Mutations in a nanobody modelled against a DUF2917 domain-containing protein

Target, a DUF2917 domain-containing protein from Micrococcaceae, or possibly one domain of it: MFTRQIHPGSARKPARPEPVPNWCTLSKADQIEIQQQGKTIATGRVDILALDGSMLWIHRDTGNGRALFLRSDGVTVYRRPKTGATT

Starting nanobody (VHH): EVQLVESGGGLVQPGGSLRLSCTASGMTSSNYAMGWYRQAPGNQRELAATIYDSSSIYYADSVKGRFTISRDKNTVYLQMNSLKPEDTAVYYCHLLDIENGIIEAEYWGQGTQVTVSS

Predicted complex (target, then binder):
């Protein structure tokens, strides 16, 4: 957990995480959240990617195995920062 | 050369069942996912189901609870129950070759027609 306050720039509003517009920019093991219609439907880490950004398999945080998400399914992917202490 | 051979399509009444199968040959690795896309007249092709292993299965919302995908090595099966007229489509076997977490290639079968009609 952060114990230090960091100000990444004055006058910035607290922002929602920005969506990942091109899924091929993700890296294996990136922590992500997937939303559909404004609701979180899955969280986990990236396992398998299509280079054209059309699909993505993740290892879920809950349960076993992999889940597949298609760009065409109208879901939005957000990177999540890793939890824990950082300097 | 990777080849996919589908079978099991046909004409069935609403509420009926069909079982599709697809056998892959020519793969040089064992790391791939297999599944089924479908394309109804006037629609875009959509992924209906895919399986990587017994813990890594996807179903489209439109088929959940009615279709079951399973796999035995290089053969994938799609058990389609409680069929509806809207399931009428050409069903294409699909294989994704995966290396180092990246889909390196995809392969398609020639398609098998499924028609659900009175």

The site centered on target strands carrying the hydrophobic residues Ile48, Leu49, Met55, Trp57, Leu68 and Leu70, along with Arg66. The binder's CDR2 lay against target Arg66, Trp57, Leu68 and Leu70, while CDR3 paired with the backbone of target Leu49 and covered the side chains around it.

All structures and outcomes here came from a structure prediction model, and real binding may differ. Numbering is sequential along each chain and follows no antibody scheme. Every mutation was in the binder, and target residues are marked as such.

The starting nanobody was the first reference, the best design so far against which a new one was judged. The first design combined Y52P, I57V, Y58R and I103R. Tyr52 had touched target Ile48 and Arg66, Ile57 had only grazed the surface, Tyr58 had covered target Leu68 and Leu70, and Ile103 had rested on target Ile48, Leu49, Ala50 and Met55. The predicted effect was strongly negative, and no reliable binding pose emerged. Two arginines on hydrophobic patches were a likely cause, though proline may also have distorted CDR2.

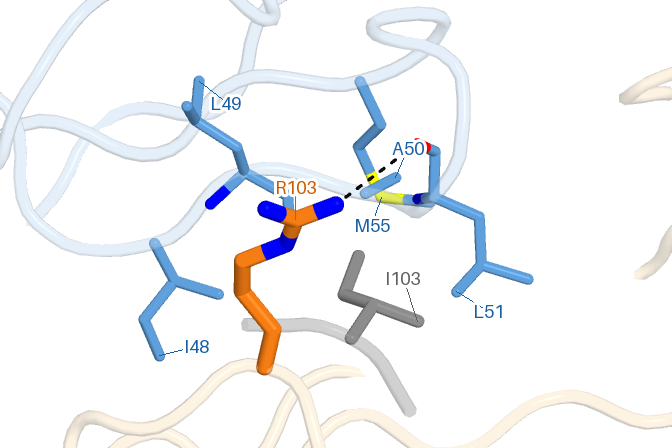
I103R near target Ile48, Leu49 and Met55, with the old side chain in gray, the new one in orange and target residues in blue. These views use one predicted model apiece and draw its polar contacts as dashes; the text follows the consensus of the predictions, so the two can differ.

A33Y enlarged a CDR1 alanine that had no consistent target contact. It was computed to be unfavorable, and the binder's placement became uncertain. The ring may have been hard to fit among the neighbors it had in this design, but no contacts were available to show that.

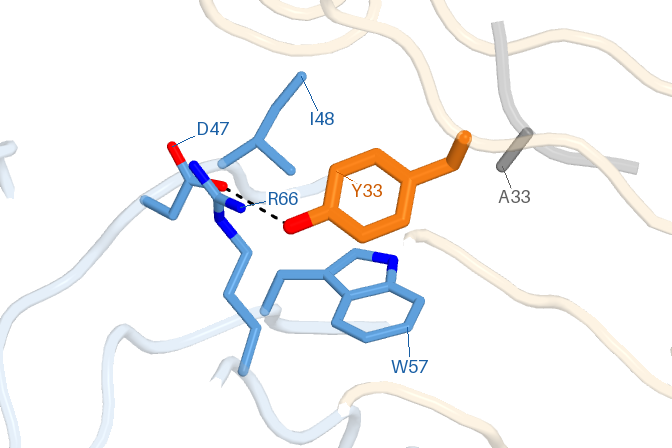
A33Y beside target Ile48, Trp57 and Arg66.

Y58A, I98W, G101R and I103M came together. Tyr58 had lain on the target's Leu68 and Leu70, Ile98 and Ile103 had touched target Ile48, and Gly101 and Ile103 had formed backbone hydrogen bonds with target Leu49. The set had a large negative predicted effect and gave no dependable pose. Removing a ring from CDR2 while crowding CDR3 plausibly disturbed both halves of the interface.

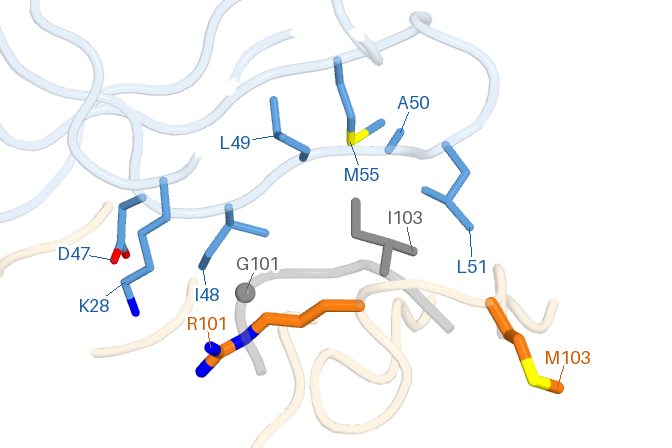
I103M and G101R, laid onto the reference pose, near target Lys28, Asp47, Leu49 and Met55.

S56K and Y58K put two lysines in CDR2, where Ser56 had hydrogen-bonded to the backbone of target Arg66 and Tyr58 had covered target Leu68 and Leu70. The pair was computed to be highly unfavorable, with no settled pose. Positive charge near the target arginine and the loss of aromatic packing could both have contributed.

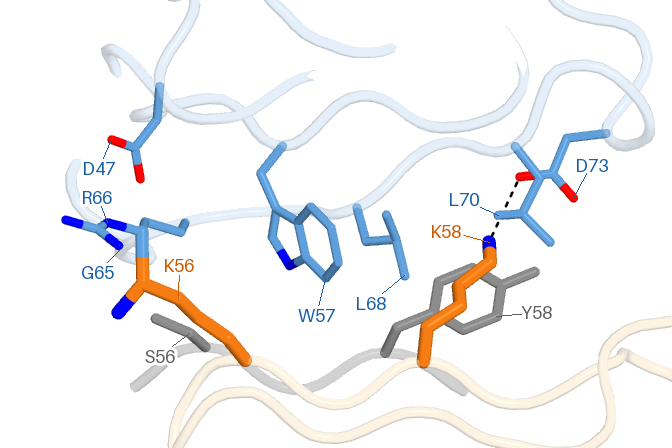
S56K and Y58K with target Arg66, Leu68, Leu70 and Asp73.

The next design carried Y52R, S56T, L96D and E104R. Tyr52 and Ser56 had both met target Arg66, Leu96 had touched target Met55, and Glu104 had no regular partner. The predicted effect was negative, and the complex was poorly defined. Repulsion between Arg52 and target Arg66 was one possible cause.

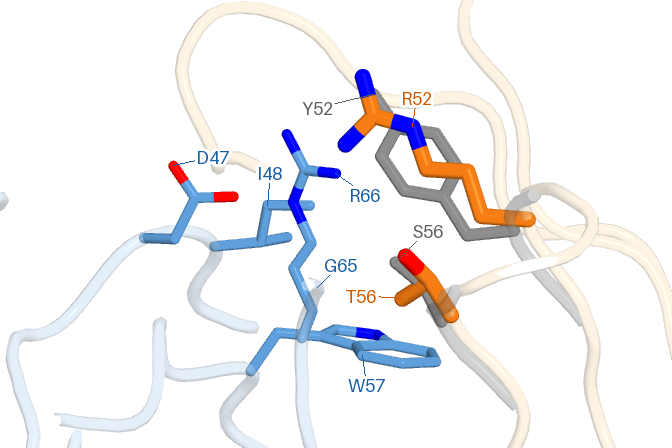
S56T and Y52R, overlaid on the reference pose, beside target Ile48, Trp57 and Arg66.

Y52F, Y58K, I98L and I103Y changed the tyrosine over target Leu68 and Leu70 and three residues around target Ile48. Together they were computed to be unfavorable. The binder shifted, so that Lys58 formed a salt bridge with target Asp73, Leu98 reached target Trp57 and Arg66, and Tyr103 moved to target Leu51. Phe52 stayed on target Arg66, but Asp53 lost its salt bridge and Ser55 its backbone bond to that residue. The backbone pairing with target Leu49 also vanished, and these losses probably outweighed the gains.

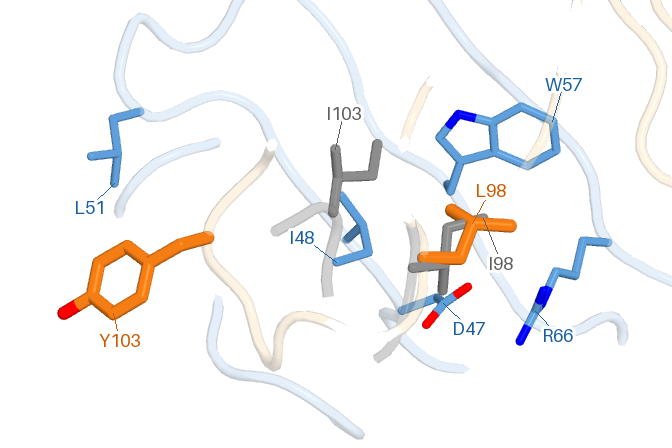
I103Y and I98L near target Ile48, Leu51, Trp57 and Arg66, with the reference binder laid onto the new pose.

S56N alone replaced the serine that had sat against target Arg66 and bonded to its backbone. The predicted effect was strongly negative, and the binder could not be placed reliably. Because asparagine can also form hydrogen bonds, this suggested that serine's small size and exact geometry mattered.

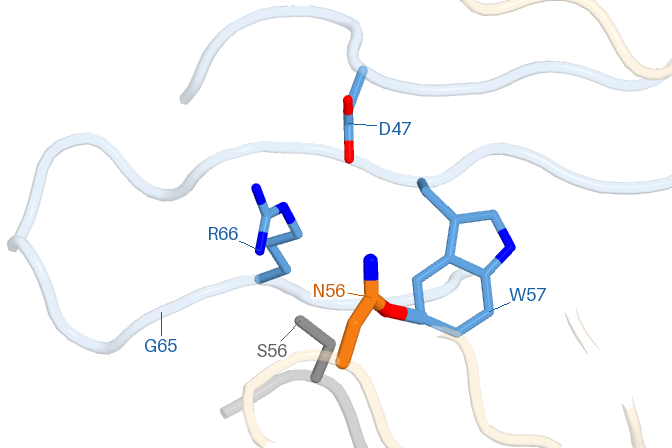
S56N next to target Trp57, Gly65 and Arg66.

L96E introduced an acid where a CDR3 leucine had touched target Met55. It was computed to be favorable, and this design became the reference. Glu96 kept the contact, and Ser56 gained packing against target Trp57. A small resettling of the loops may have helped, but the contacts did not clearly explain the gain.

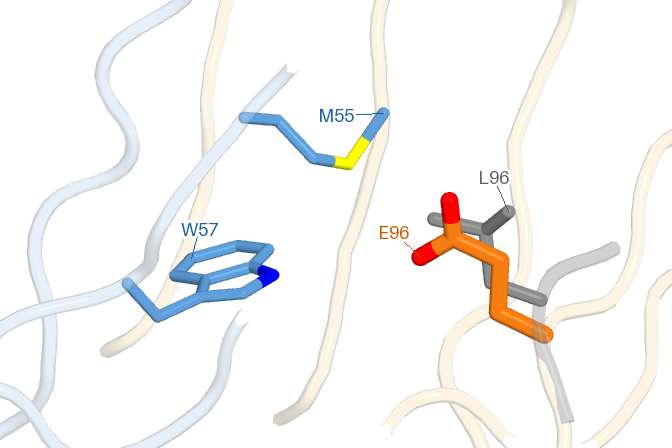
L96E beside target Met55 and Trp57.

Y52I and S55D followed. In the new reference, Tyr52 had touched target Ile48, Trp57 and Arg66, and Ser55 had paired its backbone with that of target Arg66. The predicted effect was positive, and both mutations were carried forward. Ile52 retained target Trp57 and Arg66, Asp55 kept the backbone bond, and the Ser56 hydrogen bond moved from the arginine's backbone to its side chain. A compact hydrophobic residue, added negative charge near the arginine, or both may have suited this patch.

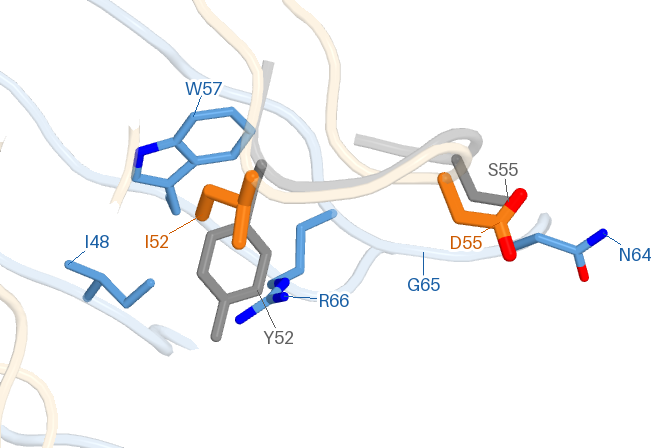
Y52I and S55D with target Ile48, Trp57, Asn64 and Arg66.

I52M and I103S replaced one isoleucine lying on target Trp57 and Arg66 and another on target Ile48, Leu49, Ala50 and Met55. This design was computed to be unfavorable. Met52 added contact with target Ile48, and Ser103 preserved the backbone bond to target Leu49 but packed only against target Ala50. Glu96 also left target Met55. Uncovering that hydrophobic patch was the likeliest cost.

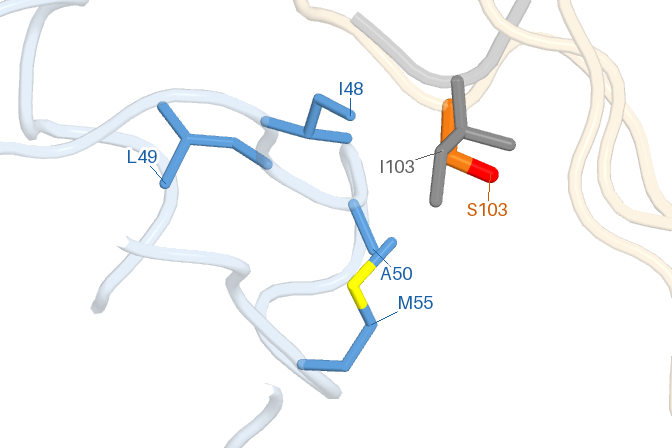
I103S at target Ile48, Leu49, Ala50 and Met55.

Another design joined A33L, D55S, S56T and I98L. Ala33 had no lasting contact, Asp55 and Ser56 had bonded to target Arg66, and Ile98 had touched target Ile48. A large negative effect was predicted, with no trustworthy pose. Threonine's extra methyl group may have crowded position 56, although the mutations could not be separated.

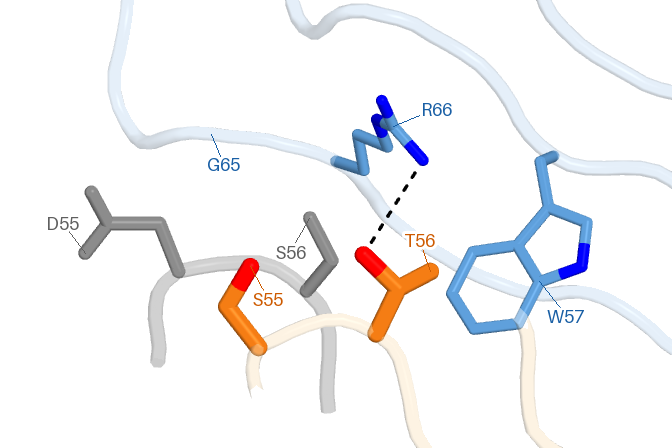
S56T and D55S near target Trp57, Gly65 and Arg66.

N31D, S56T, E96Y and I98L were then combined. Asn31 had no regular partner, while Ser56 had met target Trp57 and Arg66, Glu96 target Met55, and Ile98 target Ile48. The combination was computed to be highly unfavorable and left the pose unresolved. It shared S56T and I98L with the preceding design, which cast suspicion on both without isolating either.

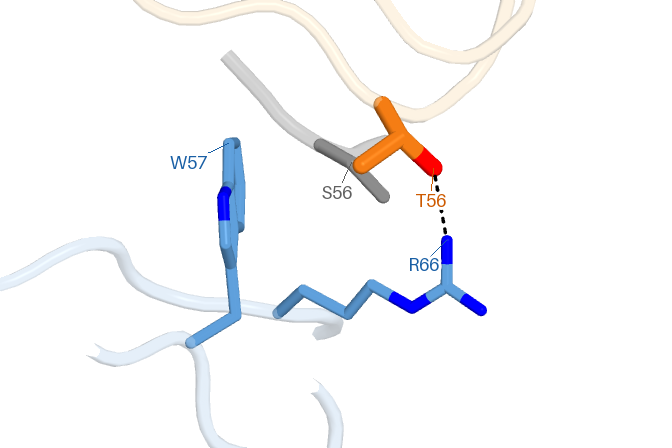
S56T with target Trp57 and Arg66.

D55I, S56D, I57V and Y58F rewrote a stretch of CDR2. Asp55 and Ser56 had held target Arg66, Ile57 had been peripheral, and Tyr58 had covered target Leu68 and Leu70 while hydrogen-bonding to target Asp73. The predicted effect was strongly negative. Asp56 made a salt bridge and a hydrogen bond with target Arg66, but Ile55 and Val57 had no stable contacts, and Phe58 kept only target Leu68. The new charge pair apparently could not offset the losses on either side.

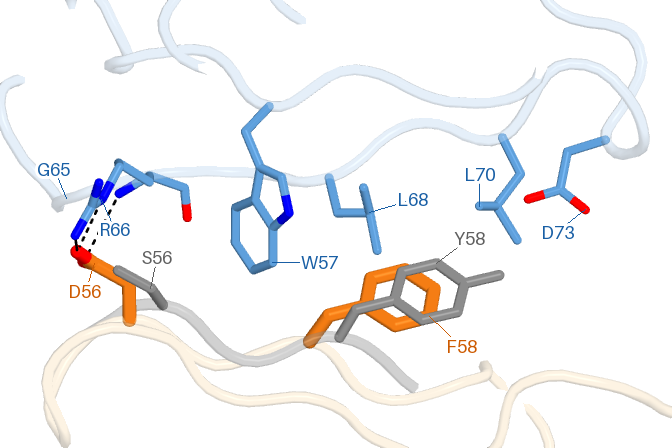
S56D and Y58F beside target Arg66, Leu68, Leu70 and Asp73.

T50I, D55V, S56W and I103W added hydrophobic bulk. Thr50 had touched target Trp57, Asp55 and Ser56 had bonded to target Arg66, and Ile103 had covered the patch around target Ile48 and Met55. The design was computed to be very unfavorable, and no clear pose was found. The tryptophans may have been too large for positions already close against the target.

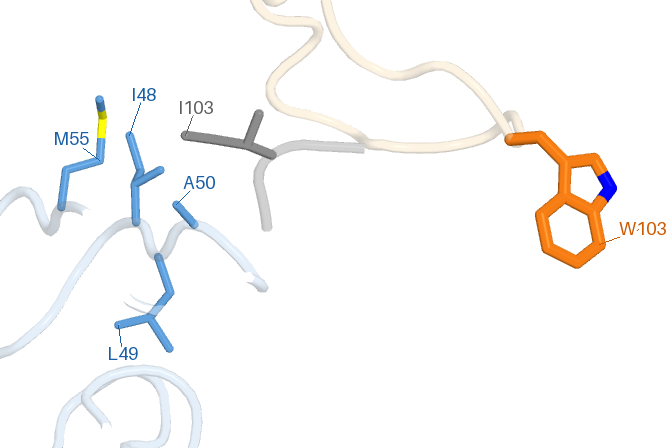
I103W, placed on the reference pose, near target Ile48, Leu49, Ala50 and Met55.

G101S gave a side chain to the glycine whose backbone had paired with target Leu49. Its predicted effect was negative. Ser101 kept that pairing, touched and hydrogen-bonded to target Lys28, and bonded to the backbone of target Asp47. These added contacts did not explain the outcome.

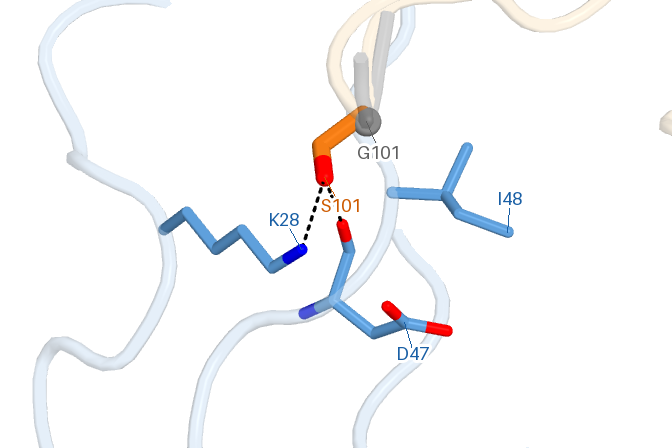
G101S with target Lys28, Asp47 and Ile48.

I52E, D55N, I98L and G101N altered both CDR2 and CDR3. Ile52 had lain on target Trp57 and Arg66, Ile98 had touched target Ile48, and Asp55 and Gly101 had made backbone bonds to target Arg66 and Leu49, respectively. A strongly negative effect was predicted, and the binder had no well-defined position. Placing a charge against the target tryptophan may have been costly, though any of the mutations could have contributed.

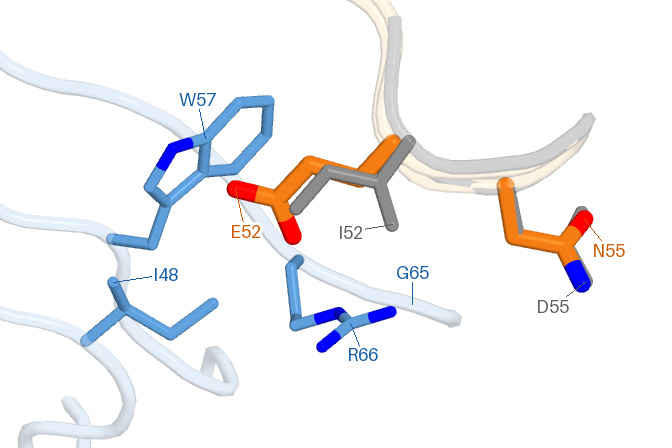
I52E and D55N, laid onto the reference pose, near target Ile48, Trp57 and Arg66.

N31D, A33Y, G101S and I103M spanned CDR1 and CDR3. Asn31 and Ala33 had lacked consistent contacts, Gly101 and Ile103 had paired with target Leu49, and Ile103 had also covered the surrounding patch. The set was computed to be favorable and became the reference. Tyr33 lay against target Trp57, Ser101 again reached target Lys28 and Asp47, Met103 kept the isoleucine's contacts, and Asp31 had no steady partner.

CDR2 also rearranged. Asp55 traded its backbone bond with target Arg66 for one to target Arg60 and touched target Asn64. Ser56 left target Trp57 and regained the backbone of target Arg66, and Asp53 lost its salt bridge. Since A33Y and G101S had each been unfavorable alone, their effects probably depended on the surrounding residues, or the accompanying mutations outweighed their cost.

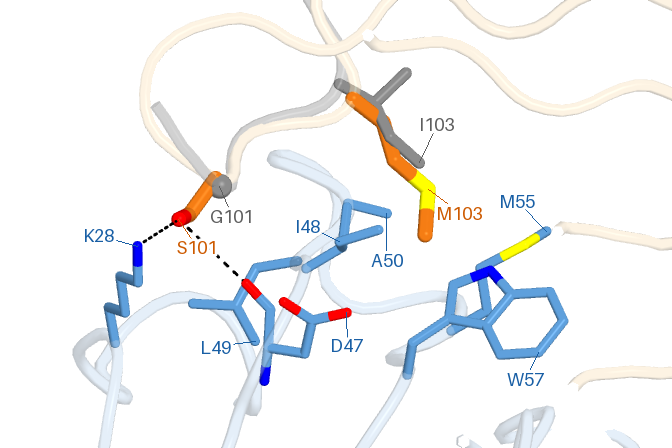
I103M and G101S with target Lys28, Asp47, Ile48, Leu49 and Met55.

E96Q, E99Y, I102Y and E106P removed three acids from CDR3 and added two aromatic rings. None of these glutamates had a consistent target contact in the reference, and Ile102 had touched target Leu51. The predicted effect was positive, and the mutations were kept. Tyr102 covered target Leu49 as well as Leu51, the other three new residues had no regular partners, and Ser101 lost its hydrogen bond to target Lys28. Broader hydrophobic coverage may have helped, as might the reduced charge or a stiffer loop.

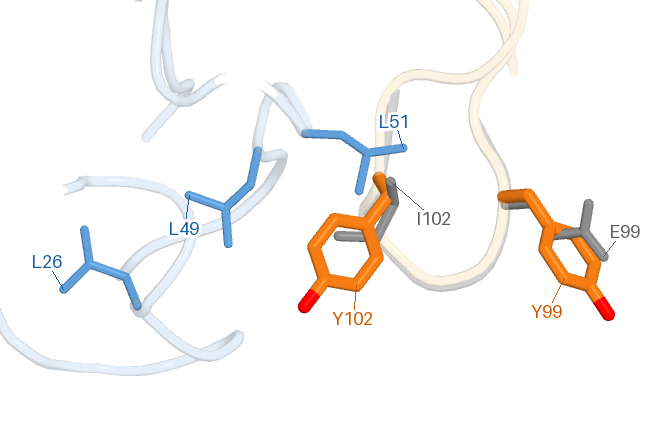
I102Y and E99Y near target Leu26, Leu49 and Leu51.

That design was the best overall, computed to be far more favorable than the start and modelled with a well-defined interface. It carried N31D, A33Y, Y52I, S55D, L96Q, E99Y, G101S, I102Y, I103M and E106P.

Final nanobody: EVQLVESGGGLVQPGGSLRLSCTASGMTSSDYYMGWYRQAPGNQRELAATIIDSDSIYYADSVKGRFTISRDKNTVYLQMNSLKPEDTAVYYCHLQDIYNSYMEAPYWGQGTQVTVSS

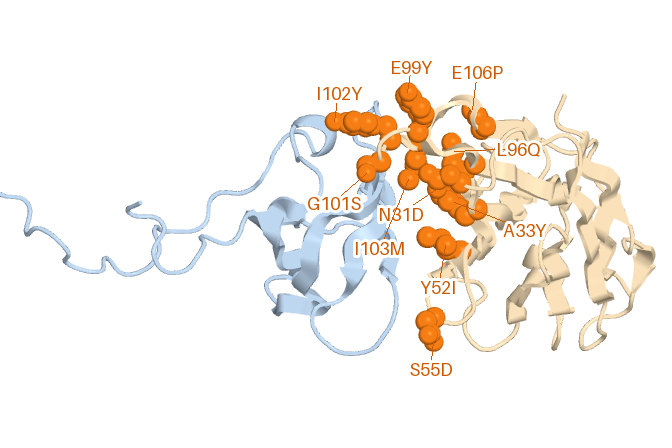
The whole final complex, with the target in pale blue, the binder in pale orange and the side chains that differ from the start as orange spheres.

The predictions favored a binder that covered the target's hydrophobic strands while hydrogen-bonding to the backbone at target Leu49 and Arg66. In CDR3, positions 101 and 103 supplied the pairing with target Leu49, with glycine or, depending on context, serine at 101 and a medium-sized hydrophobic residue, isoleucine or methionine, at 103. Ile98 and Tyr102 extended the coverage over target Ile48, Leu49 and Leu51. Tyr33, Thr50 and a compact hydrophobic Ile52 met target Trp57, although Tyr33 was favored only in combination. Near the target's arginines, the preferred residues were aspartate at 55 and a small serine at 56. Tyr58 offered a ring for target Leu68 and Leu70 and a hydroxyl for target Asp73, and framework Leu47 also rested on target Leu70.

The predictions argued most directly against replacing Ser56, since every such design was unfavorable, including S56N alone. Designs that replaced Tyr58 or Ile98, put a charge or proline at 52, or put a charged, very small or aromatic residue at 103 were also disfavored, though always with other mutations present. New salt bridges did not rescue designs that had given up packing and backbone hydrogen bonds.